Recognition of a plant proteinase inhibitor by an antibody Fv

The target is a proteinase inhibitor from a flowering plant (Mesangiospermae), or possibly one domain of it. The site spans a helix, neighbouring strands and the loops around them.

Target sequence: MPLCPGAGKKSWPEVVGQSGEDAAAKIERENHNVRAIVIPEGSATTLDRRCDRVWVWVNRNGTVTKAPKVG

Starting Fv, heavy and light variable domains: VH: QVQLVQSGAEVKKPGASVKVSCKGSGYTFTSYAIHWVRQAPGQRLEWIGEILPRSDVKKYNQKFKGRVTLTVDISASTAYMELSSLRSEDTAVYYCAREFIELSDIAFDIWGQGTLVTVSS VL: DVVMTQSPLSLPVTPGEPASISCRSSQSVLYEGYFPELNWYLQKPGQSPQLLIYGISNRFSGVPDRFSGSGSGTDFTLKISRVEAEDVGVYYCMQILGFQFTFGQGTKVEIK

The two are predicted to dock like this:
Amino acid sequence: MPLCPGAGKKSWPEVVGQSGEDAAAKIERENHNVRAIVIPEGSATTLDRRCDRVWVWVNRNGTVTKAPKVG
Amino acid sequence: QVQLVQSGAEVKKPGASVKVSCKGSGYTFTSYAIHWVRQAPGQRLEWIGEILPRSDVKKYNQKFKGRVTLTVDISASTAYMELSSLRSEDTAVYYCAREFIELSDIAFDIWGQGTLVTVSS
Amino acid sequence: DVVMTQSPLSLPVTPGEPASISCRSSQSVLYEGYFPELNWYLQKPGQSPQLLIYGISNRFSGVPDRFSGSGSGTDFTLKISRVEAEDVGVYYCMQILGFQFTFGQGTKVEIK
């Protein structure tokens, strides 16, 4: 798998269990080169790998269920 | 309905500042970046910068050399662009636009109506 | 940094005929996990720009299927299979690279 070579934080395990919106805001503040995209569990996504994207998976209550990471 | 409504036209003298507002409605304001784009008479569209309302993260086109400031008032669902040290070549229509993301494809899906800023003595 | 160059800058067309607009970027960044992004916008006379195509080839909601986008690398094309009178205006391509957004000069499409 390709690695994203840019500087900066690439994983946010600490936000699991927090609201998706709060997690997205933190991700955006801590890495200015990504978009944090809040997405419901089970949603279909592309098969690509991106260095400018962080999926924020949430359950139906809007709670983060997986550690977000760049990809 | 989703819309962006901008403040009215402004006439300014060189050296002054202008602050244009952009009020979003019909959607969750904090979920979408707001971009600012201008168009001088007869010229191409020119990106000024963006602001992410939920995080207050900003990026600017370097051409503006620190003359632009982007802010948001989340409680009013309103973004602002302030351009200082105005010059005659800053005469343009200024647009705000909402960032649309589809699986990481980025575009501007909703545009404000535009605000004419005229800089003249 | 990225310069977007459109061709032609003026495109008079006869209704019912096809039209093609070219957009070329001064660079294509193909780092692992970064893809070129290109949008097409139409600015009808007296209006704000409106989105037509995103992600090179995806038609935005409500955009007629006579509009299609294609391309890769540094060369991109918008095609209109059968131009209609409502299609007049200025067409702009826009590239997204590293969250820096750059528009082409515009192509004015008008009925001759």
């Amino acid at each position: 798998m390709p690695l994203c070579p840019g500087a900066g934080k690439k994983s946010w395990p600490e936000v699991v269990g927090q609201s998706g919106e709060d997690a997205a805001a933190k991700i955006e503040r801590e890495n200015h080169n990504v978009r944090a995209i809040v997405i419901p569990e089970g949603s279909a996504t592309t098969l690509d790998r991106r260095c400018d994207r962080v999926w924020v998976w949430v359950n139906r209550n809007g709670t983060v269920t997986k550690a977000p990471k760049v990809g | 309905q989703v819309q962006l409504v901008q403040s009215g036209a402004e006439v300014k003298k060189p050296g002054a500042s202008v602050k244009v507002s952009c009020k979003g409605s019909g959607y969750t304001f904090t979920s979408y970046a707001i971009h600012w784009v201008r168009q001088a008479p007869g010229q191409r569209l020119e990106w000024i910068g963006e602001i992410l309302p939920r995080s207050d993260v900003k990026k600017y086109n370097q051409k503006f050399k620190g003359r632009v400031t982007l802010t948001v008032d989340i409680s009013a669902s309103t973004a602002y662009m302030e351009l200082s040290s105005l010059r005659s070549e800053d005469t343009a229509v200024y647009y705000c636009a909402r960032e649309f993301i589809e699986l990481s494809d980025i575009a501007f899906d909703i545009w404000g109506q535009g605000t004419l800023v005229t800089v003249s003595s | 940094d990225v310069v977007m160059t459109q061709s032609p800058l003026s495109l008079p067309v006869t209704p019912g005929e096809p039209a093609s607009i070219s957009c070329r970027s001064s660079q294509s960044v193909l780092y692992e996990g970064y893809f070129p992004e290109l949008n097409w916008y139409l600015q009808k006379p007296g209006q704000s720009p409106q989105l037509l195509i995103y992600g090179i080839s995806n038609r935005f909601s409500g955009v007629p299927d006579r509009f299609s986008g294609s391309g890769s690398g540094t060369d991109f094309t918008l095609k209109i299979s059968r131009v209609e009178a409502e299609d007049v205006g200025v067409y702009y391509c826009m590239q997204i690279l590293g969250f820096q957004f750059t528009f082409g000069q515009g192509t004015k499409v008008e009925i001759k």

Every structure and effect described here comes from computation, and none has been confirmed by experiment. Numbering is sequential along each chain. Binder residues are marked heavy or light, and unmarked residues belong to the target.

At the start, heavy CDR2 lies against the target helix, where heavy Arg54 forms salt bridges with Glu21 and Glu28. Elsewhere the charges are reversed: heavy Glu50 and heavy Glu99 pair with Arg35 on a strand, and light Glu37 pairs with Arg50 in a loop. Each step alters the incumbent, the best design so far, and is judged against it.

1. The predicted binding outcome for heavy p.Glu99Leu with light p.Glu32Asp and p.Phe35Tyr is a large loss. Leucine cannot keep the salt bridge from heavy CDR3 to Arg35, while the original light residues only graze the target. The lost charge is a plausible cause, but it is not isolated, and the variant has no reliable modelled pose.

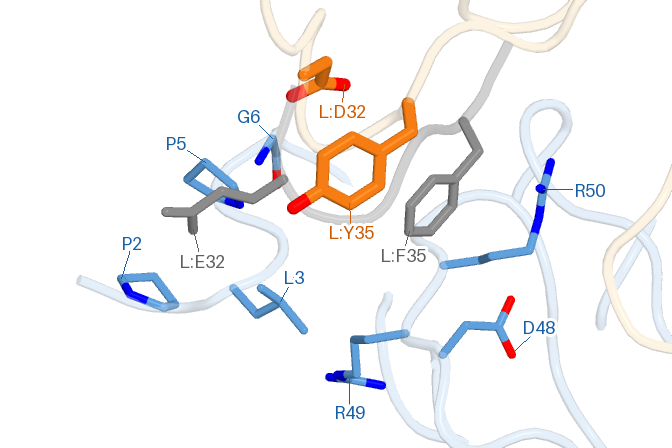
Light p.Phe35Tyr and p.Glu32Asp near target Leu3, Arg49 and Arg50, with old side chains gray, new ones orange and target residues blue. Dashes in these pictures mark polar contacts in a single prediction; the discussion ignores those that don't recur across predictions.

2. Next come heavy p.Leu52Arg and p.Val57His. Predicted verdict: a large loss. Both original CDR2 side chains rest on Glu28, and heavy Val57 also meets Arg29 and His32. The variant cannot be placed with confidence, perhaps because bulkier, more polar groups fit poorly against the helix.

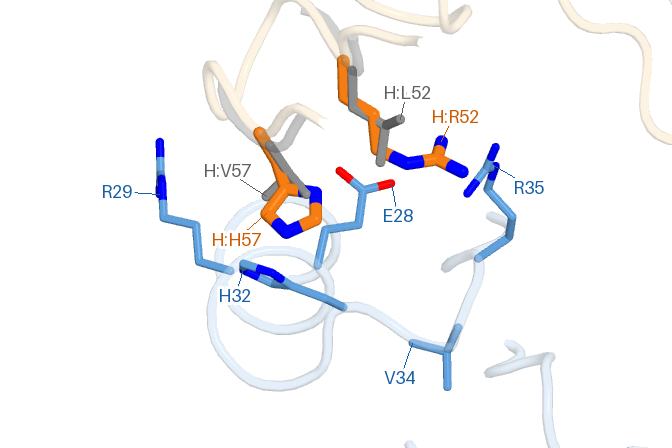
Heavy p.Val57His and p.Leu52Arg, laid onto the earlier pose, with target Glu28, Arg29, His32 and Arg35.

3. Predicted binding with heavy p.Ser31Thr, p.Glu99Gln and p.Ile106Val worsens sharply. Heavy Ser31 originally brushes Glu21, and heavy Ile106 has no stable contact. Glutamine keeps the shape of heavy Glu99 without its charge, so suspicion again falls on the Arg35 salt bridge, though no dependable pose emerges to support this.

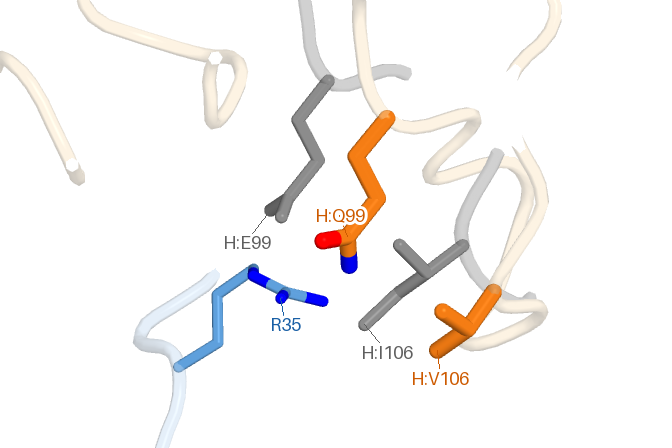
Heavy p.Glu99Gln and p.Ile106Val with target Arg35.

4. The heavy p.Ser31Asn variant is expected to bind less tightly than the incumbent. Serine in CDR1 just reaches Glu21, whereas asparagine makes no lasting contact. So small a difference hardly explains the loss.

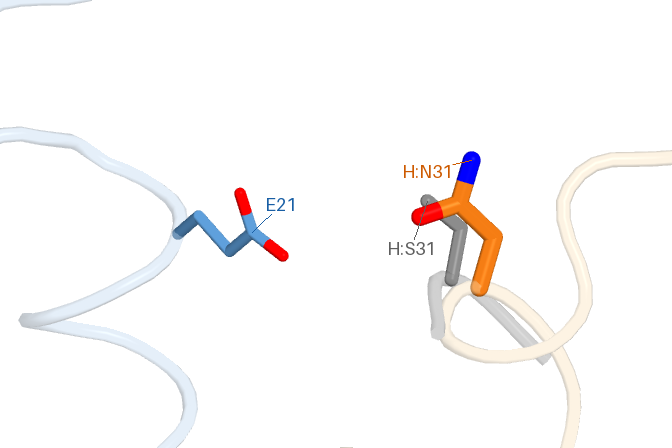
Heavy p.Ser31Asn with target Glu21.

5. Put simply, heavy p.Arg54Ala and p.Leu103Tyr with light p.Phe99Pro make the predicted grip far weaker. Alanine gives up the salt bridges to Glu21 and Glu28 and the arginine's reach across Ala24 and Ala25. Proline removes an aromatic ring lying against Asn33, Val34, Arg35 and Asp52, while heavy Leu103 only skims the surface around Thr46 and Trp55. No clear pose remains, and the blame cannot be apportioned.

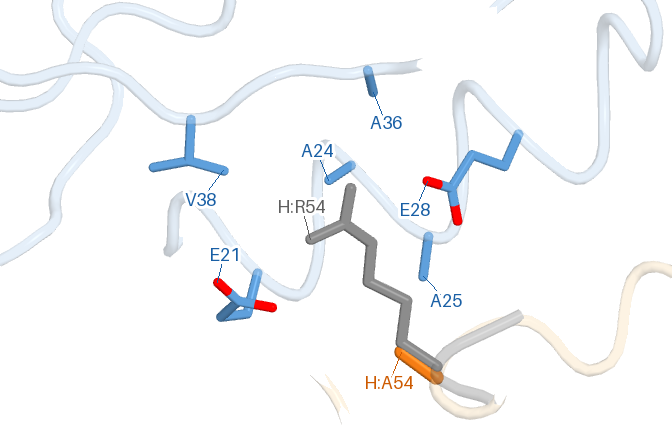
Heavy p.Arg54Ala, laid onto the earlier pose, with target Glu21, Ala24, Ala25 and Glu28.

6. For heavy p.Lys59Leu, the computed outcome against the incumbent is a large loss. This CDR2 lysine lies against target His32 and donates a hydrogen bond to its backbone. Leucine yields no trustworthy pose, suggesting that hydrocarbon alone cannot replace a long side chain with a charged tip.

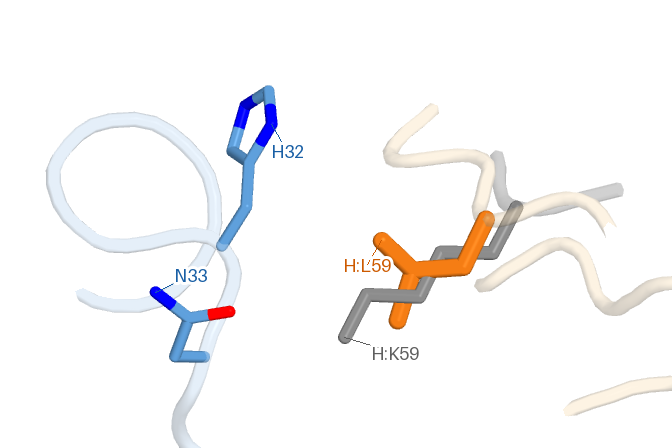
Heavy p.Lys59Leu with target His32 and Asn33.

7. Heavy p.Leu52Tyr is paired with light p.Glu32Arg. Predicted verdict: a large loss. Tyrosine may crowd the spot where leucine meets Glu28, consistent with step 2. However, the charge reversal beside Leu3 and Cys51 could also matter, and the new pose is too uncertain to tell.

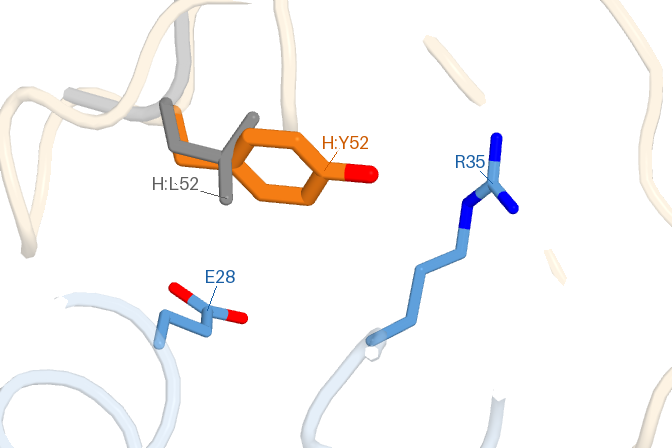
Heavy p.Leu52Tyr with target Glu28 and Arg35.

8. Modelled binding with light p.Phe99Tyr worsens greatly. The CDR3 phenylalanine sits against Asn33, Val34, Arg35 and Asp52, and one added hydroxyl leaves the complex without a convincing pose. That group may lack either room or a hydrogen-bond partner.

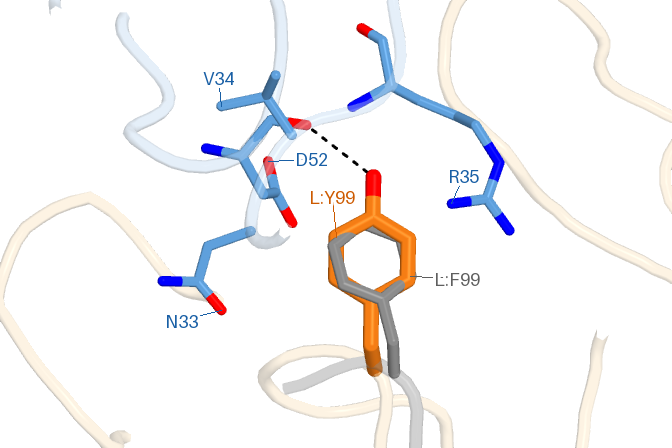
Light p.Phe99Tyr with target Asn33, Val34, Arg35 and Asp52.

9. The variant carrying heavy p.Ser104Asp and light p.Glu32Trp is expected to bind far less tightly than the incumbent. The CDR3 serine rests against Arg50 and hydrogen-bonds to Arg53, while light Glu32 is peripheral. Either the new charge or the bulky indole could account for the absence of a settled pose.

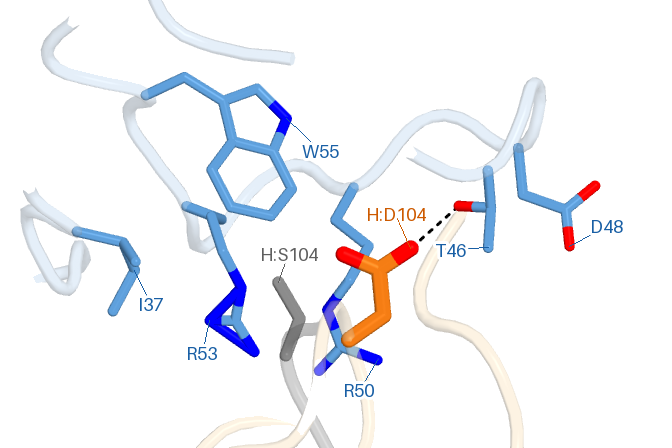
Heavy p.Ser104Asp with target Asp48, Arg50 and Arg53.

10. In short, heavy p.Ser104Asp alone makes the predicted hold far weaker. It therefore suffices for a loss like that of step 9, again with no reliable pose. Aspartate might seem suited to the serine's partners, Arg50 and Arg53, but nearby Asp48 or the cost of stripping water from a carboxylate may outweigh the attraction.

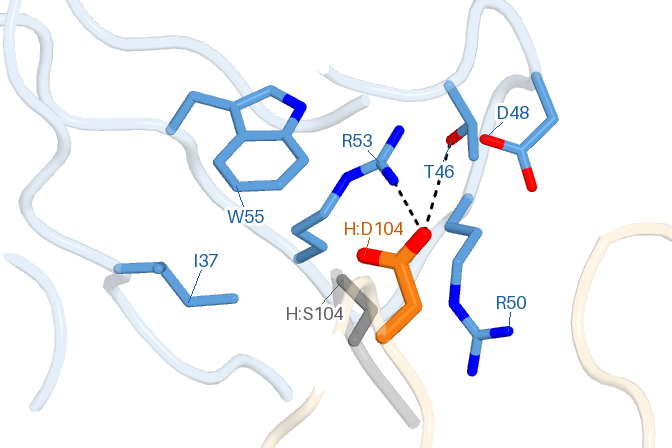
Heavy p.Ser104Asp amid target Thr46, Asp48, Arg50, Arg53 and Trp55.

11. The predicted outcome for light p.Leu30Val, relative to the incumbent, is a gain. Neither side chain keeps contact with the target, but light Phe35 now settles against Arg50 and heavy Ser55 against Glu28. The effect seems indirect, perhaps through the shape of light CDR1. The swap is carried forward.

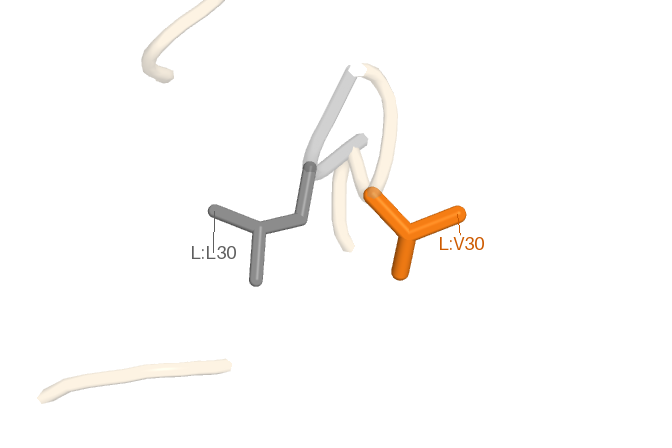
Light p.Leu30Val, with no target residue near enough to draw.

12. Next come heavy p.Tyr32His, p.Asp105Pro and p.Ile106Arg. Predicted verdict: a gain. Where isoleucine only grazes Arg35, heavy Arg106 forms a salt bridge with Asp52, despite approaching the like charge of Arg35. Heavy Pro105 brushes Arg35 and Arg50, unlike the aspartate, and heavy position 32 stays out of contact. Packing shifts elsewhere: heavy Leu52 gains Arg35 as heavy Ile101 loses it, and heavy Ser104 leaves Arg50. Light Tyr34 adds a hydrogen bond to the Cys51 backbone. The new ion pair and a stiffer CDR3 may both help, though neither is isolated. All three swaps are kept.

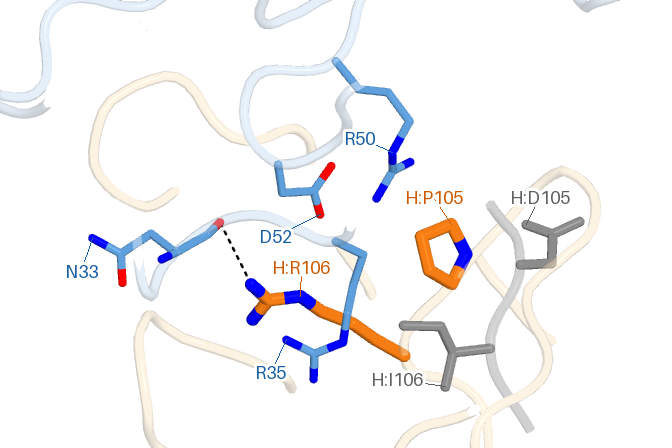
Heavy p.Ile106Arg and p.Asp105Pro with target Asn33, Arg35, Arg50 and Asp52.

13. Computed binding with light p.Gly98Asn and p.Gln100Lys holds about level. Neither CDR3 position engages the target before or after, and the hydrogen bond from light Tyr34 to Cys51 disappears without evident cost. The incumbent stays.

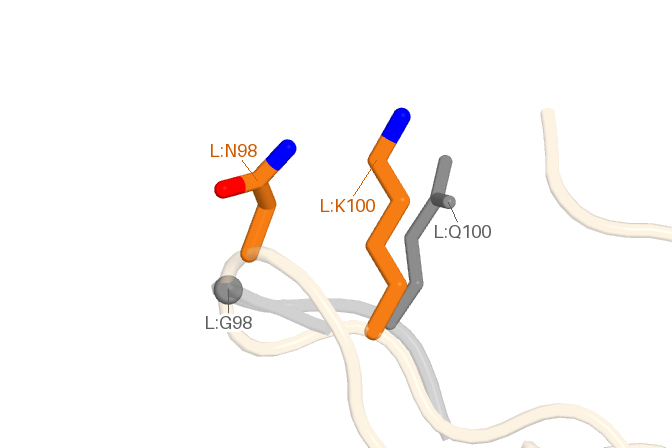
Light p.Gly98Asn and p.Gln100Lys, with no target residue close enough to show.

14. The variant with light p.Gly98Asn and p.Phe101Tyr is expected to bind more tightly than the incumbent. Light Tyr101 makes a glancing contact with Arg35 that phenylalanine lacks, light position 98 remains uninvolved, and the Cys51 hydrogen bond is again lost. Comparison with step 13 hints at the tyrosine, but it is not tested alone and the contacts explain little. Both swaps join the incumbent.

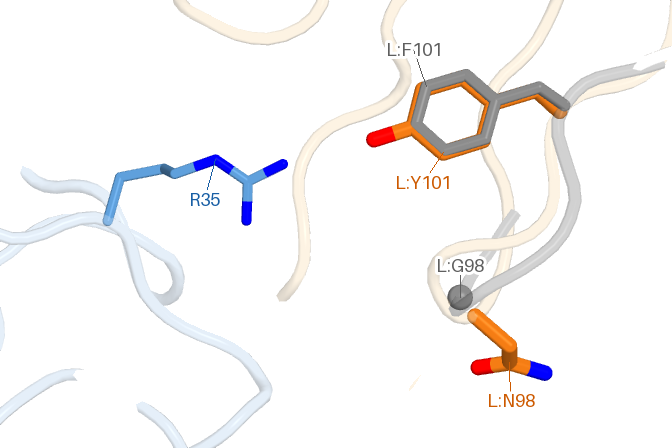
Light p.Phe101Tyr and p.Gly98Asn with target Arg35.

15. Put simply, heavy p.Ile101Val and p.Arg106Thr with light p.Tyr34Val loosen the predicted grip. In the incumbent, heavy Arg106 pairs with Asp52, lies along Arg35 and hydrogen-bonds to the Asn33 backbone; threonine merely skims Arg50 and Asp52. Light Val34 loses the tyrosine's packing against Cys51, while heavy position 101 brushes Ile37 either way. Removing the arginine seems the likeliest cause, and the swaps are dropped.

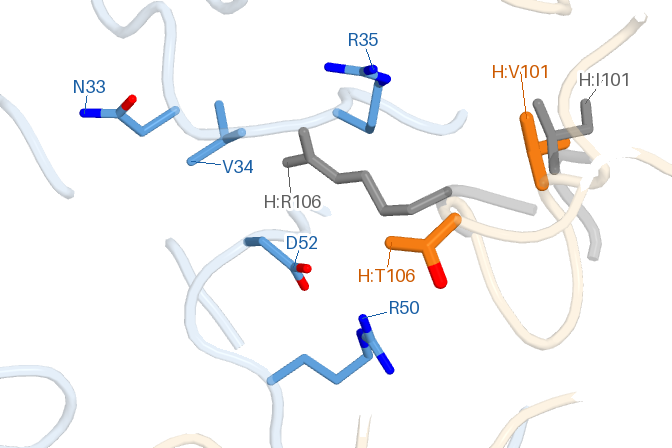
Heavy p.Arg106Thr and p.Ile101Val with target Asn33, Arg35, Arg50 and Asp52.

16. The modelled outcome for light p.Val29Leu, set against the incumbent, is a wash. Neither CDR1 side chain has a stable target contact, and heavy Lys59 regains its hydrogen bond to the target His32 backbone without clear benefit. The swap is not kept.

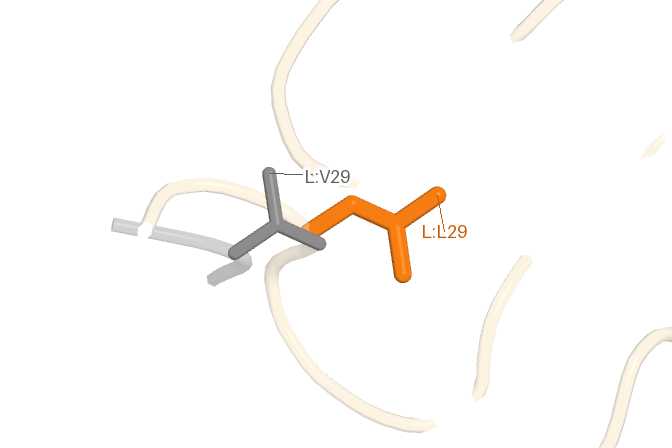
Light p.Val29Leu, with no target residue within drawing range.

17. Light p.Tyr34Gly is tried alone. Predicted verdict: neutral. Glycine forfeits the packing against Cys51, so that contact appears dispensable. This points toward the heavy swaps in step 15, although valine need not behave like glycine. The incumbent keeps its tyrosine.

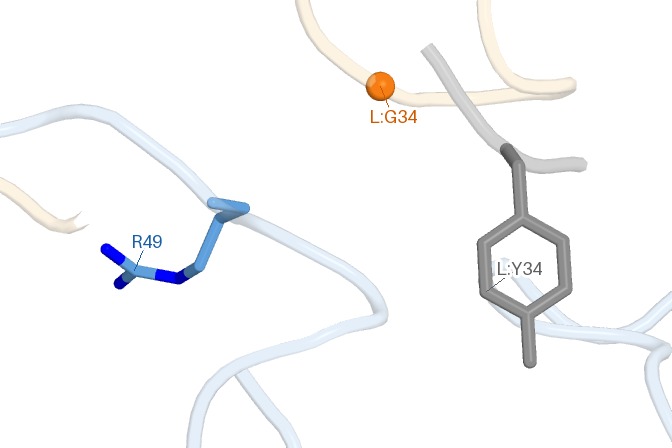
Light p.Tyr34Gly near target Arg49, with the old binder laid onto the new pose.

18. Predicted binding with light p.Glu37Gln and p.Gln100Lys holds roughly steady. The salt bridge from light Glu37 to Arg50 gives way to a faint contact with Asp52, and light position 100 remains clear of the target. That ion pair may contribute little overall. Neither swap is adopted.

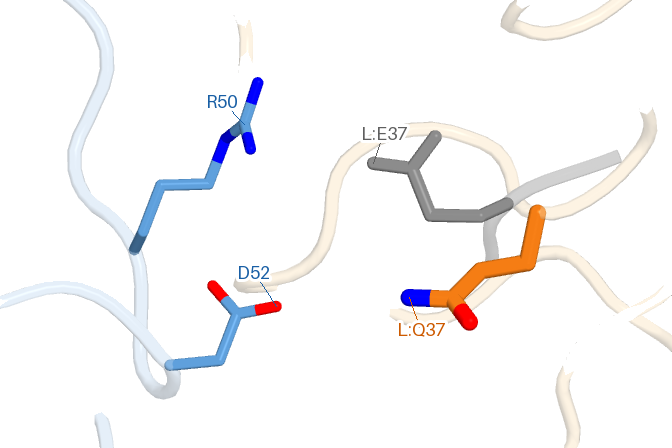
Light p.Glu37Gln with target Arg50 and Asp52.

The best design is that of step 14, predicted to bind far better than the start. It carries heavy p.Tyr32His, p.Asp105Pro and p.Ile106Arg, and light p.Leu30Val, p.Gly98Asn and p.Phe101Tyr.

Final sequence: VH: QVQLVQSGAEVKKPGASVKVSCKGSGYTFTSHAIHWVRQAPGQRLEWIGEILPRSDVKKYNQKFKGRVTLTVDISASTAYMELSSLRSEDTAVYYCAREFIELSPRAFDIWGQGTLVTVSS VL: DVVMTQSPLSLPVTPGEPASISCRSSQSVVYEGYFPELNWYLQKPGQSPQLLIYGISNRFSGVPDRFSGSGSGTDFTLKISRVEAEDVGVYYCMQILNFQYTFGQGTKVEIK

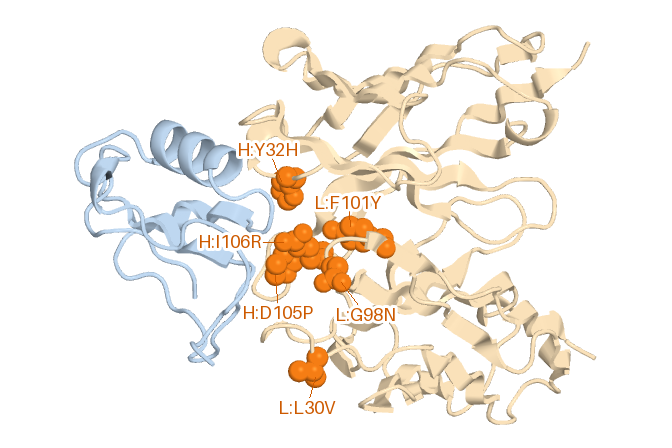
The final complex, with the target pale blue, the binder pale orange and side chains that differ from the start as orange spheres.

Against this target, the predictions favor charges matched patch by patch: heavy Arg54 for Glu21 and Glu28, heavy Glu50 and heavy Glu99 for Arg35, and heavy Arg106 for Asp52, with heavy Pro105 resting on Arg50. They also favor compact aliphatic residues at heavy positions 52 and 57, against the helix. These preferences rest on modelled contacts and combined swaps. Single swaps give firmer support to heavy Lys59 beside target His32, light Phe99 beside Asn33, and light Val30 away from direct contact.

The predictions disfavor leucine at heavy 59, tyrosine at light 99, asparagine at heavy 31, and aspartate at heavy 104 despite the target arginines nearby. They leave more freedom at light 34 and light 37, whose contacts with Cys51 and Arg50 can be given up with little computed change.